The target is a metallopeptidase family protein from Thermoprotei, or possibly one domain of it. The site combines its N-terminus, an exposed beta strand and neighboring helices, a largely hydrophobic surface with a few charges.

Target sequence: MILLSVRKAIRDYFGRDPGEAGVVFVKAGRGVLGYVELGSRIIKINADAYRSFIDAEGVDASTEYLFVVMLHEYLHIMGILDEREVRRISMDIVERVFGKGSRASRIAEMLADPRDLILRRLGKTPSPYI

The starting design is a 71-residue minibinder: NSDEVVLSIIIKLLDLFEENPGIEIEVGLMVEPDPDDEDIVTLTVTIMIKDPDTGEWSSTEEVYVFDLRNQ

Folding the sequences together gives this model.
Amino acid sequence: MILLSVRKAIRDYFGRDPGEAGVVFVKAGRGVLGYVELGSRIIKINADAYRSFIDAEGVDASTEYLFVVMLHEYLHIMGILDEREVRRISMDIVERVFGKGSRASRIAEMLADPRDLILRRLGKTPSPYI
Amino acid sequence: NSDEVVLSIIIKLLDLFEENPGIEIEVGLMVEPDPDDEDIVTLTVTIMIKDPDTGEWSSTEEVYVFDLRNQ
């Protein structure tokens, strides 16, 4: 279960359980892969961005993609708001779970670079939340 | 295994989004471990649809139970 795996990975990394979170797939605007509203524990995943990703990379990359997107937003739920810190911690966790040079690590790198997101998303503004 | 089943459910939900482009749809996923058996997990899928005429949301739930030992 992807969300349970993300929660376990965070708990293993920090030494304490981050608590429960929910996931909702929504149609969202351009440039957003996922987000969480301030004070919410519900991870919103952009279904259009996810479809575009699996169309480009294959459905077999779904576990890695969803893990990386959910992990990013889960760290925001925990109160880590600085995007550079979230991206660094996300990369550390992804490397522990999937290994250096894994598909998940490459996905996490691509999501950390807004210019790469623009190239993959038809040249529109990248997500401010990732 | 359970991850493959969950991913197949998500892919079908993406098809639902694409088959209904004029309709606002949200899909919630909730995963709860069984309190008595950590290898039993319940997945609740909530499909929420906004009526385009009234603006009111309605929902339906589908529940799946997994035994992680048999995945």

Its first helix lies against the target's helices, while its first strand pairs with the target's Val23 and Phe25 through backbone hydrogen bonds. None of these binders has been made or tested; all structures and binding effects are predictions. Each mutant is compared with the parent sequence, the best design up to that point, and swaps are always in the binder.

What happens with isoleucine in place of Asp3 and asparagine in place of Met48?

Result: The mutant ranks worse, and its position on the target is uncertain. Asp3 hydrogen-bonds to the backbone of the target's Met1, which an isoleucine side chain cannot do, while Met48 only grazes target Val24. Either swap could be responsible.

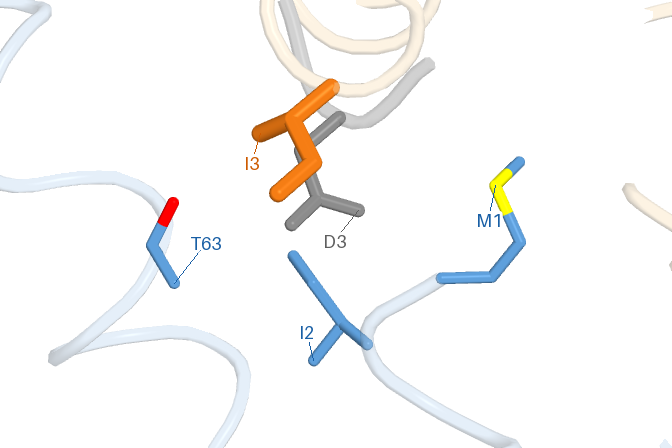
Isoleucine in place of Asp3 near Met1, Ile2 and Thr63, with the old side chain gray, the new one orange and target residues blue. In every panel, a dashed line is a polar contact in that particular model; the description keeps to bonds found in a majority of the models.

What about phenylalanine in place of Ile11 and glutamine in place of Met48?

Result: The calculation disfavors the pair and finds no reliable binding arrangement. Ile11 rests against target Val59, where a rigid ring may be too bulky, though the polar residue at 48 could also matter.

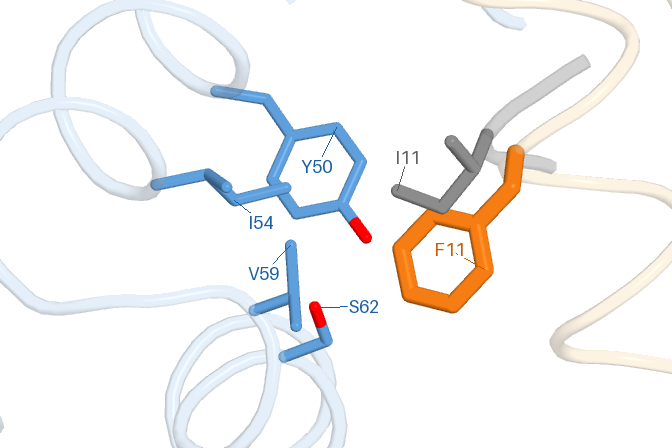
Phenylalanine in place of Ile11, with target Tyr50, Ile54, Val59 and Ser62.

How does the binder fare with leucine in place of Glu18 and valine in place of Glu32?

Result: Predicted affinity decreases, and the complex cannot be modelled with confidence. Valine removes a negative charge near the target's Glu20, but leucine cannot keep Glu18's salt bridge to target Arg51. The bridge may be worth more than the relief from repulsion.

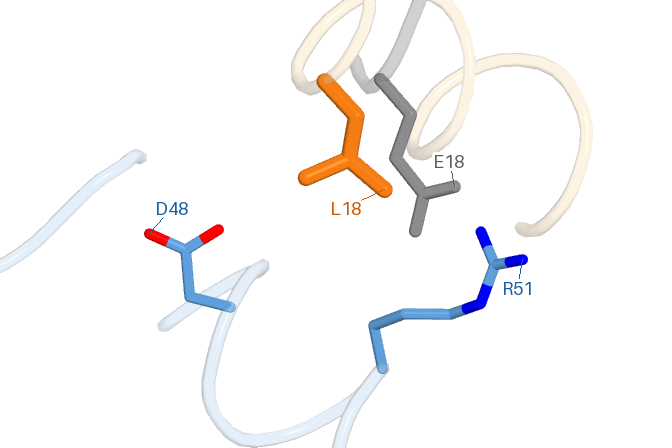
Leucine in place of Glu18, with target Asp48 and Arg51.

What does proline in place of Val31 do?

Result: The modelled interaction gets stronger, and Pro31 joins the parent sequence. Valine touches the target's Met1 and Leu4; proline keeps both and adds Leu3. Its compact ring seems to suit this hydrophobic patch, and may also stiffen the binder's backbone.

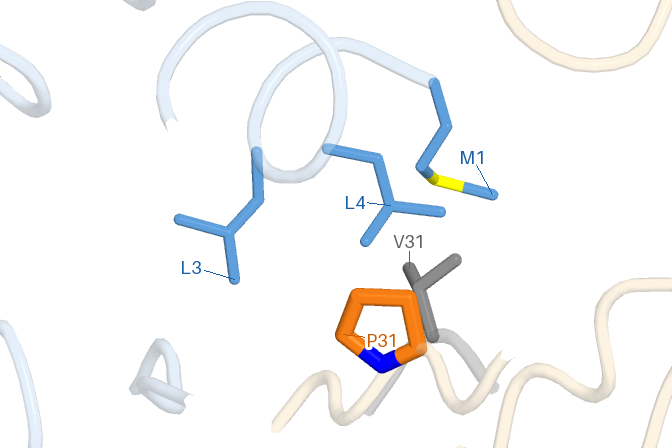
Proline in place of Val31, with target Met1, Leu3 and Leu4.

What comes of glutamate in place of Phe17 and tryptophan in place of Glu26?

Result: This mutant is expected to be a weaker binder. Phe17 contacts the target's Phe25, Lys27 and Ala47, whereas glutamate retains only Lys27. Tryptophan adds target Val24 to the existing Val26 contact. Elsewhere, binder Ile11 gains target Ile54 and binder Val6 loses Met1. Lost hydrophobic cover at 17 is one plausible cause.

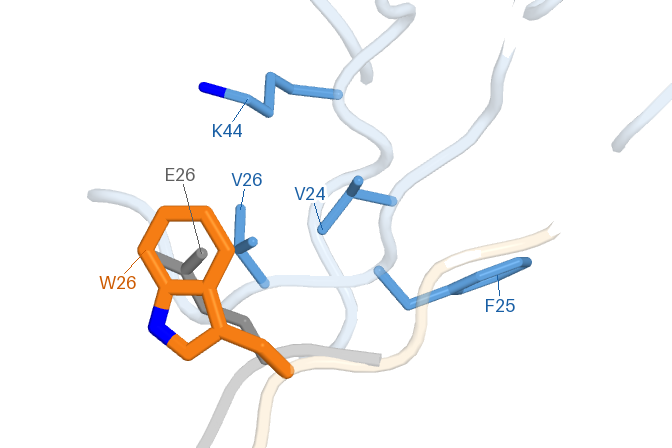
Tryptophan in place of Glu26, with target Val24, Phe25, Val26 and Lys44.

How about threonine in place of Leu7 and alanine in place of Gly28?

Result: Predicted affinity increases, and both swaps are kept. Like leucine, threonine sits against the target's Ser62, but its hydroxyl adds a hydrogen bond. Alanine, like glycine, only brushes target Val23 and Val24, though it may steady the binder's strand. Binder Phe17 also picks up target Val26. The credit cannot be divided between the swaps.

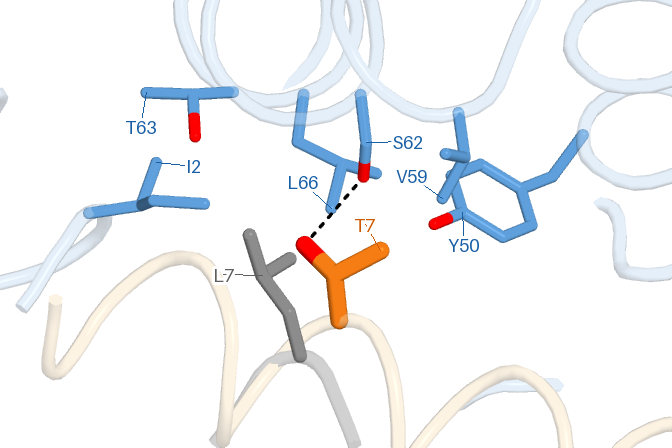
Threonine in place of Leu7, with target Ile2, Tyr50, Val59, Ser62, Thr63 and Leu66.

What if serine goes in place of both Asp3 and Pro31?

Result: The modelled interaction gets weaker. Position 3 is by now marginal to the interface with either residue. Ser31 trades proline's three hydrophobic contacts for a hydrogen bond to the backbone of target Met1, and binder Val41 loses target Leu4. The patch appears to prefer a nonpolar partner.

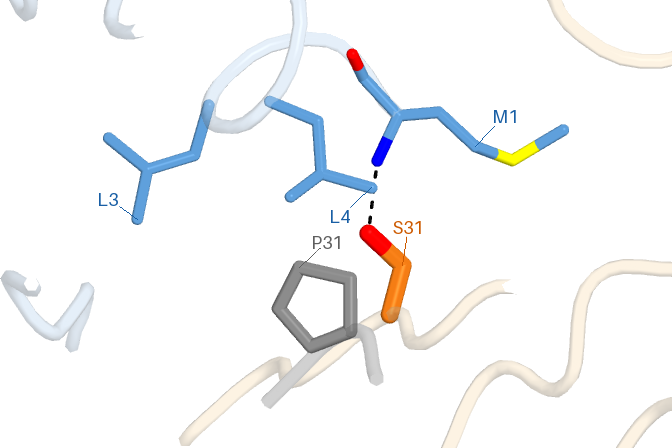
Serine in place of Pro31, with target Met1, Leu3 and Leu4.

What is the effect of threonine in place of Glu26?

Result: Predicted affinity decreases sharply. In the parent sequence, Glu26 now lies across the target's Val24 and Val26, and the shorter threonine hardly reaches them. Binder Phe17 loses Val26 too. Despite its charge, glutamate probably contributes useful packing through its carbon chain.

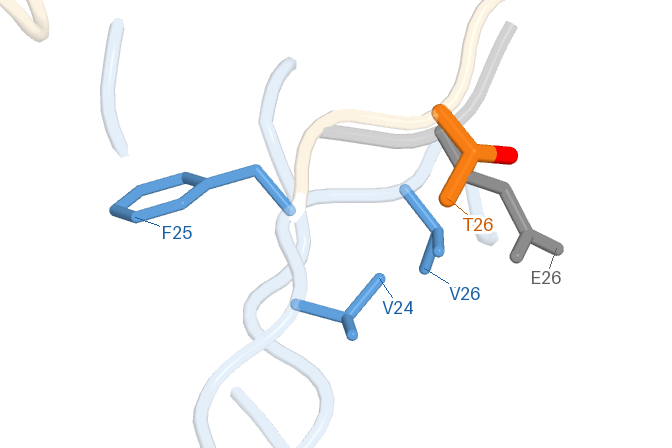
Threonine in place of Glu26, with target Val24, Phe25 and Val26.

And leucine in place of Ala28?

Result: It ranks worse. Leucine makes firm contact with target Val24, which alanine only skims, so the contacts do not explain the loss. A larger side chain may crowd the paired strands.

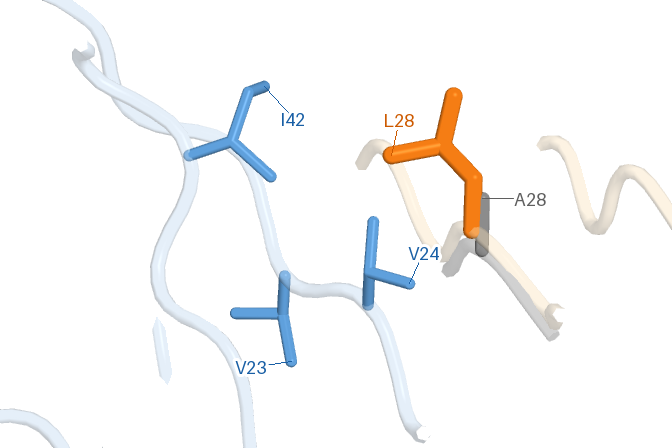
Leucine in place of Ala28, with target Val23, Val24 and Ile42.

What follows from serine in place of Thr7 and phenylalanine in place of Ala28?

Result: The calculation strongly disfavors this mutant and cannot place it reliably. Serine keeps a hydroxyl that could reach target Ser62 but lacks threonine's methyl group. Phenylalanine is bulkier still than leucine, which would fit crowding at 28, though neither swap is isolated.

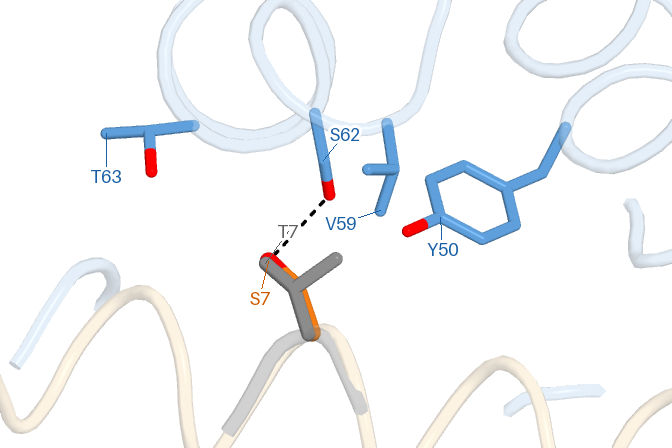
Serine in place of Thr7, with target Tyr50, Val59, Ser62 and Thr63.

What happens with valine in place of Ile11 and methionine in place of Phe17?

Result: The mutant is expected to be a much stronger binder and becomes the parent sequence. Valine gives up target Val59 and only lightly touches Tyr50 and Arg51. Methionine keeps the target's Val26, Lys27 and Ala47 but drops Phe25. Contacts alone do not explain the gain; perhaps a smaller side chain and a more flexible one let the helix settle better.

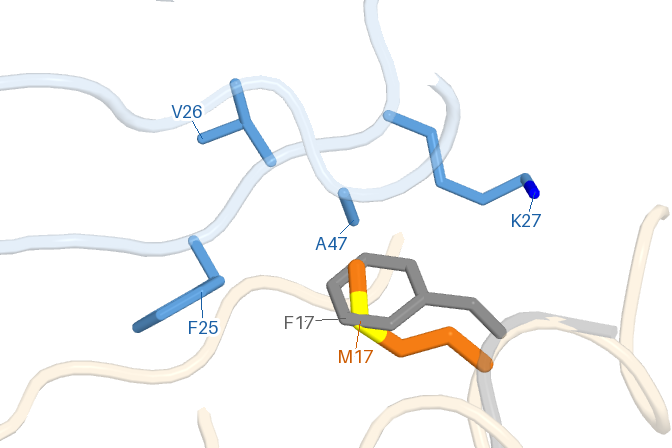
Methionine in place of Phe17, with target Phe25, Val26, Lys27 and Ala47.

What about asparagine in place of Asp3 and methionine in place of Val41?

Result: The modelled interaction gets much weaker. Position 3 stays peripheral, while Met41 holds only Leu4 of the target's Met1 and Leu4 pair that valine covers. A short, branched side chain may fit better here, although the lost charge at 3 could contribute.

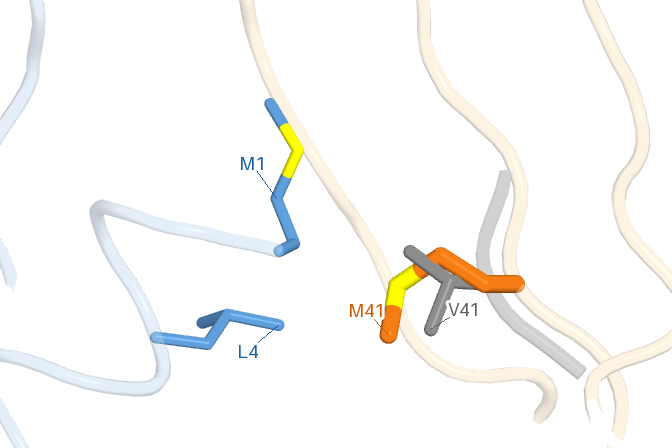
Methionine in place of Val41, with target Met1 and Leu4.

How does the design respond to alanine in place of Ile10 and aspartate in place of Phe66?

Result: It ranks far worse, with no dependable model of the complex. Ile10 nestles against the target's Phe25 and Tyr50, and Phe66 meets target Met1 in the starting design. Both swaps remove hydrophobic bulk, which could harm the binder's fold as well as the interface.

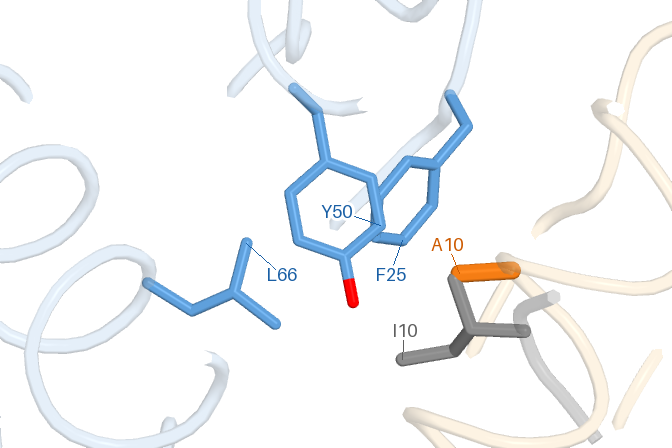
Alanine in place of Ile10, with target Phe25, Tyr50 and Leu66.

What do leucine in place of Ile10 and alanine in place of Ile25 do?

Result: Predicted affinity falls steeply. Leucine keeps both aromatic contacts, but alanine loses Ile25's light touch on target Phe25. Binder Met17 also loses the target's Val26 and Ala47, and binder Val41 loses Met1. Ile25 may be supporting the binder's shape.

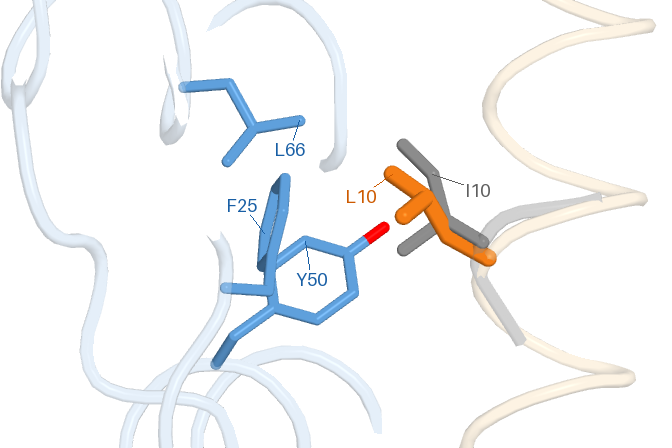
Leucine in place of Ile10, with target Phe25, Tyr50 and Leu66.

What if leucine in place of Ile10 comes with asparagine in place of Asp67?

Result: This pair is favored by the calculation and carried forward. Leucine again meets the target's Phe25 and Tyr50, and position 67 makes no lasting target contact before or after, so the source of the gain is unclear. The comparison does point to Ala25 as the likelier cause of the previous loss.

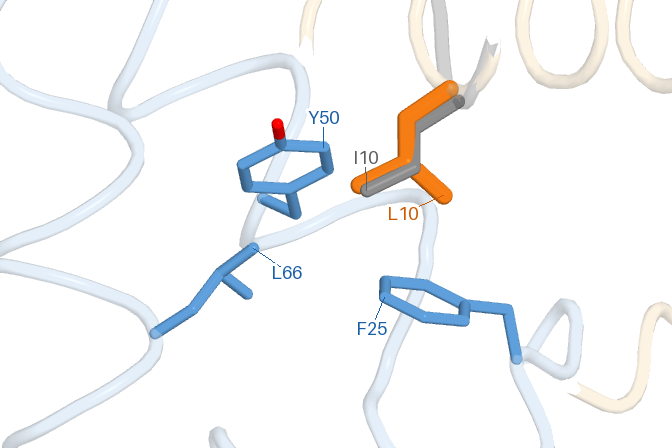
Leucine in place of Ile10 in the Asn67 mutant, with target Phe25, Tyr50 and Leu66.

How does phenylalanine in place of Leu43 compare?

Result: The modelled interaction gets weaker. Leucine sits snugly against target Met1, whereas the larger ring scarcely touches it, suggesting that shape matters more than size here.

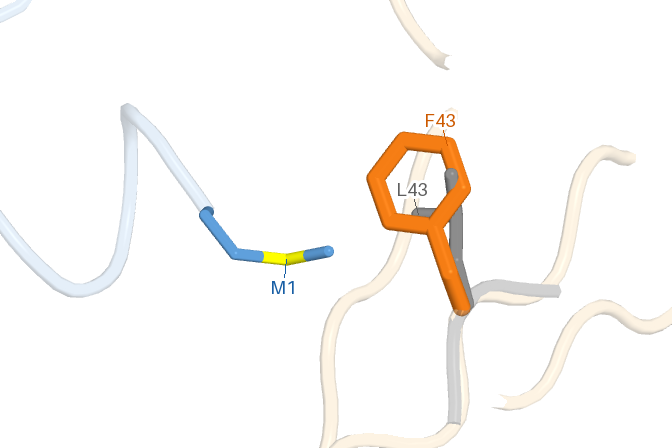
Phenylalanine in place of Leu43, with target Met1.

What comes of lysine in place of Met30 and phenylalanine in place of Met48?

Result: Predicted affinity is about the same, and the parent sequence stays. Met30 has no stable target contact, and lysine only grazes the oppositely charged target Glu20. Phe48 loses methionine's faint contact with target Val24. Both positions appear peripheral.

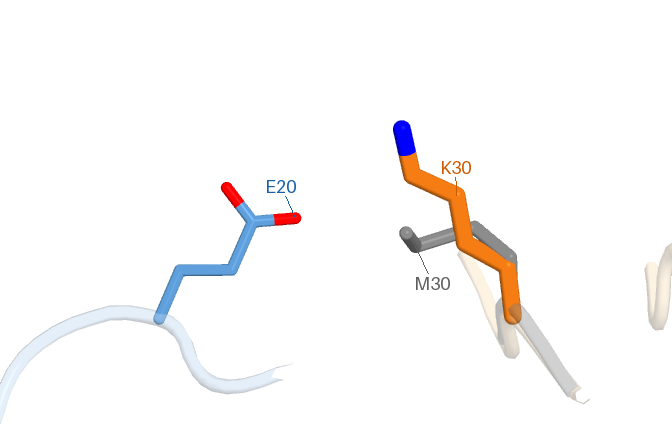
Lysine in place of Met30, with target Glu20.

The best design overall carries Thr7, Leu10, Val11, Met17, Ala28, Pro31 and Asn67. It ranks far better than the start, and its interface is predicted with confidence.

Final sequence: NSDEVVTSILVKLLDLMEENPGIEIEVALMPEPDPDDEDIVTLTVTIMIKDPDTGEWSSTEEVYVFNLRNQ

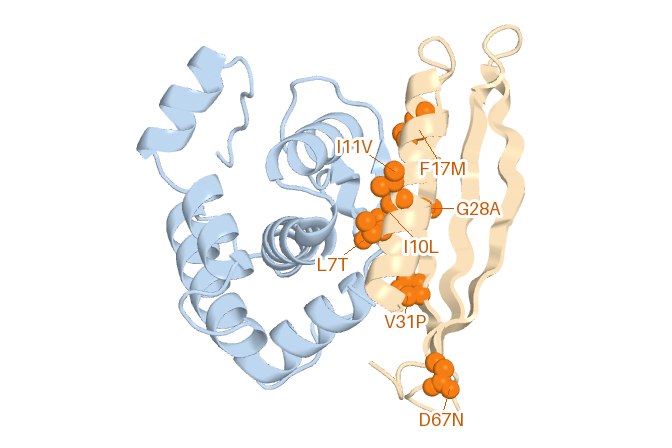
The final complex, with the target pale blue, the binder pale orange and side chains that differ from the start as orange spheres.

For this target, the predictions favor a binder that pairs a strand with the exposed target strand and lays a helix alongside. In the strand, binder Val27 and Leu29 make the backbone hydrogen bonds, position 26 needs enough length to reach target Val26, and position 28 does best small.

In the helix, they favor hydrophobic Leu10, Leu14 and Met17 over the target's Phe25, Val26, Ala47 and Tyr50, with a modest valine at 11. Binder Thr7 offers a hydroxyl to target Ser62, while Asp15 and Glu18 pair with target Arg51. The target's N-terminal patch of Met1, Leu3 and Leu4 suits compact nonpolar residues: the binder's Val6, Pro31, Pro33, Val41 and Leu43.

The calculations argue against extra bulk at binder positions 28 and 43, and against threonine at 26. Less certainly, since the swaps came in pairs, they discourage alanine at 10 or 25, polar residues at 17 or 31, methionine at 41 and loss of the acid at 18.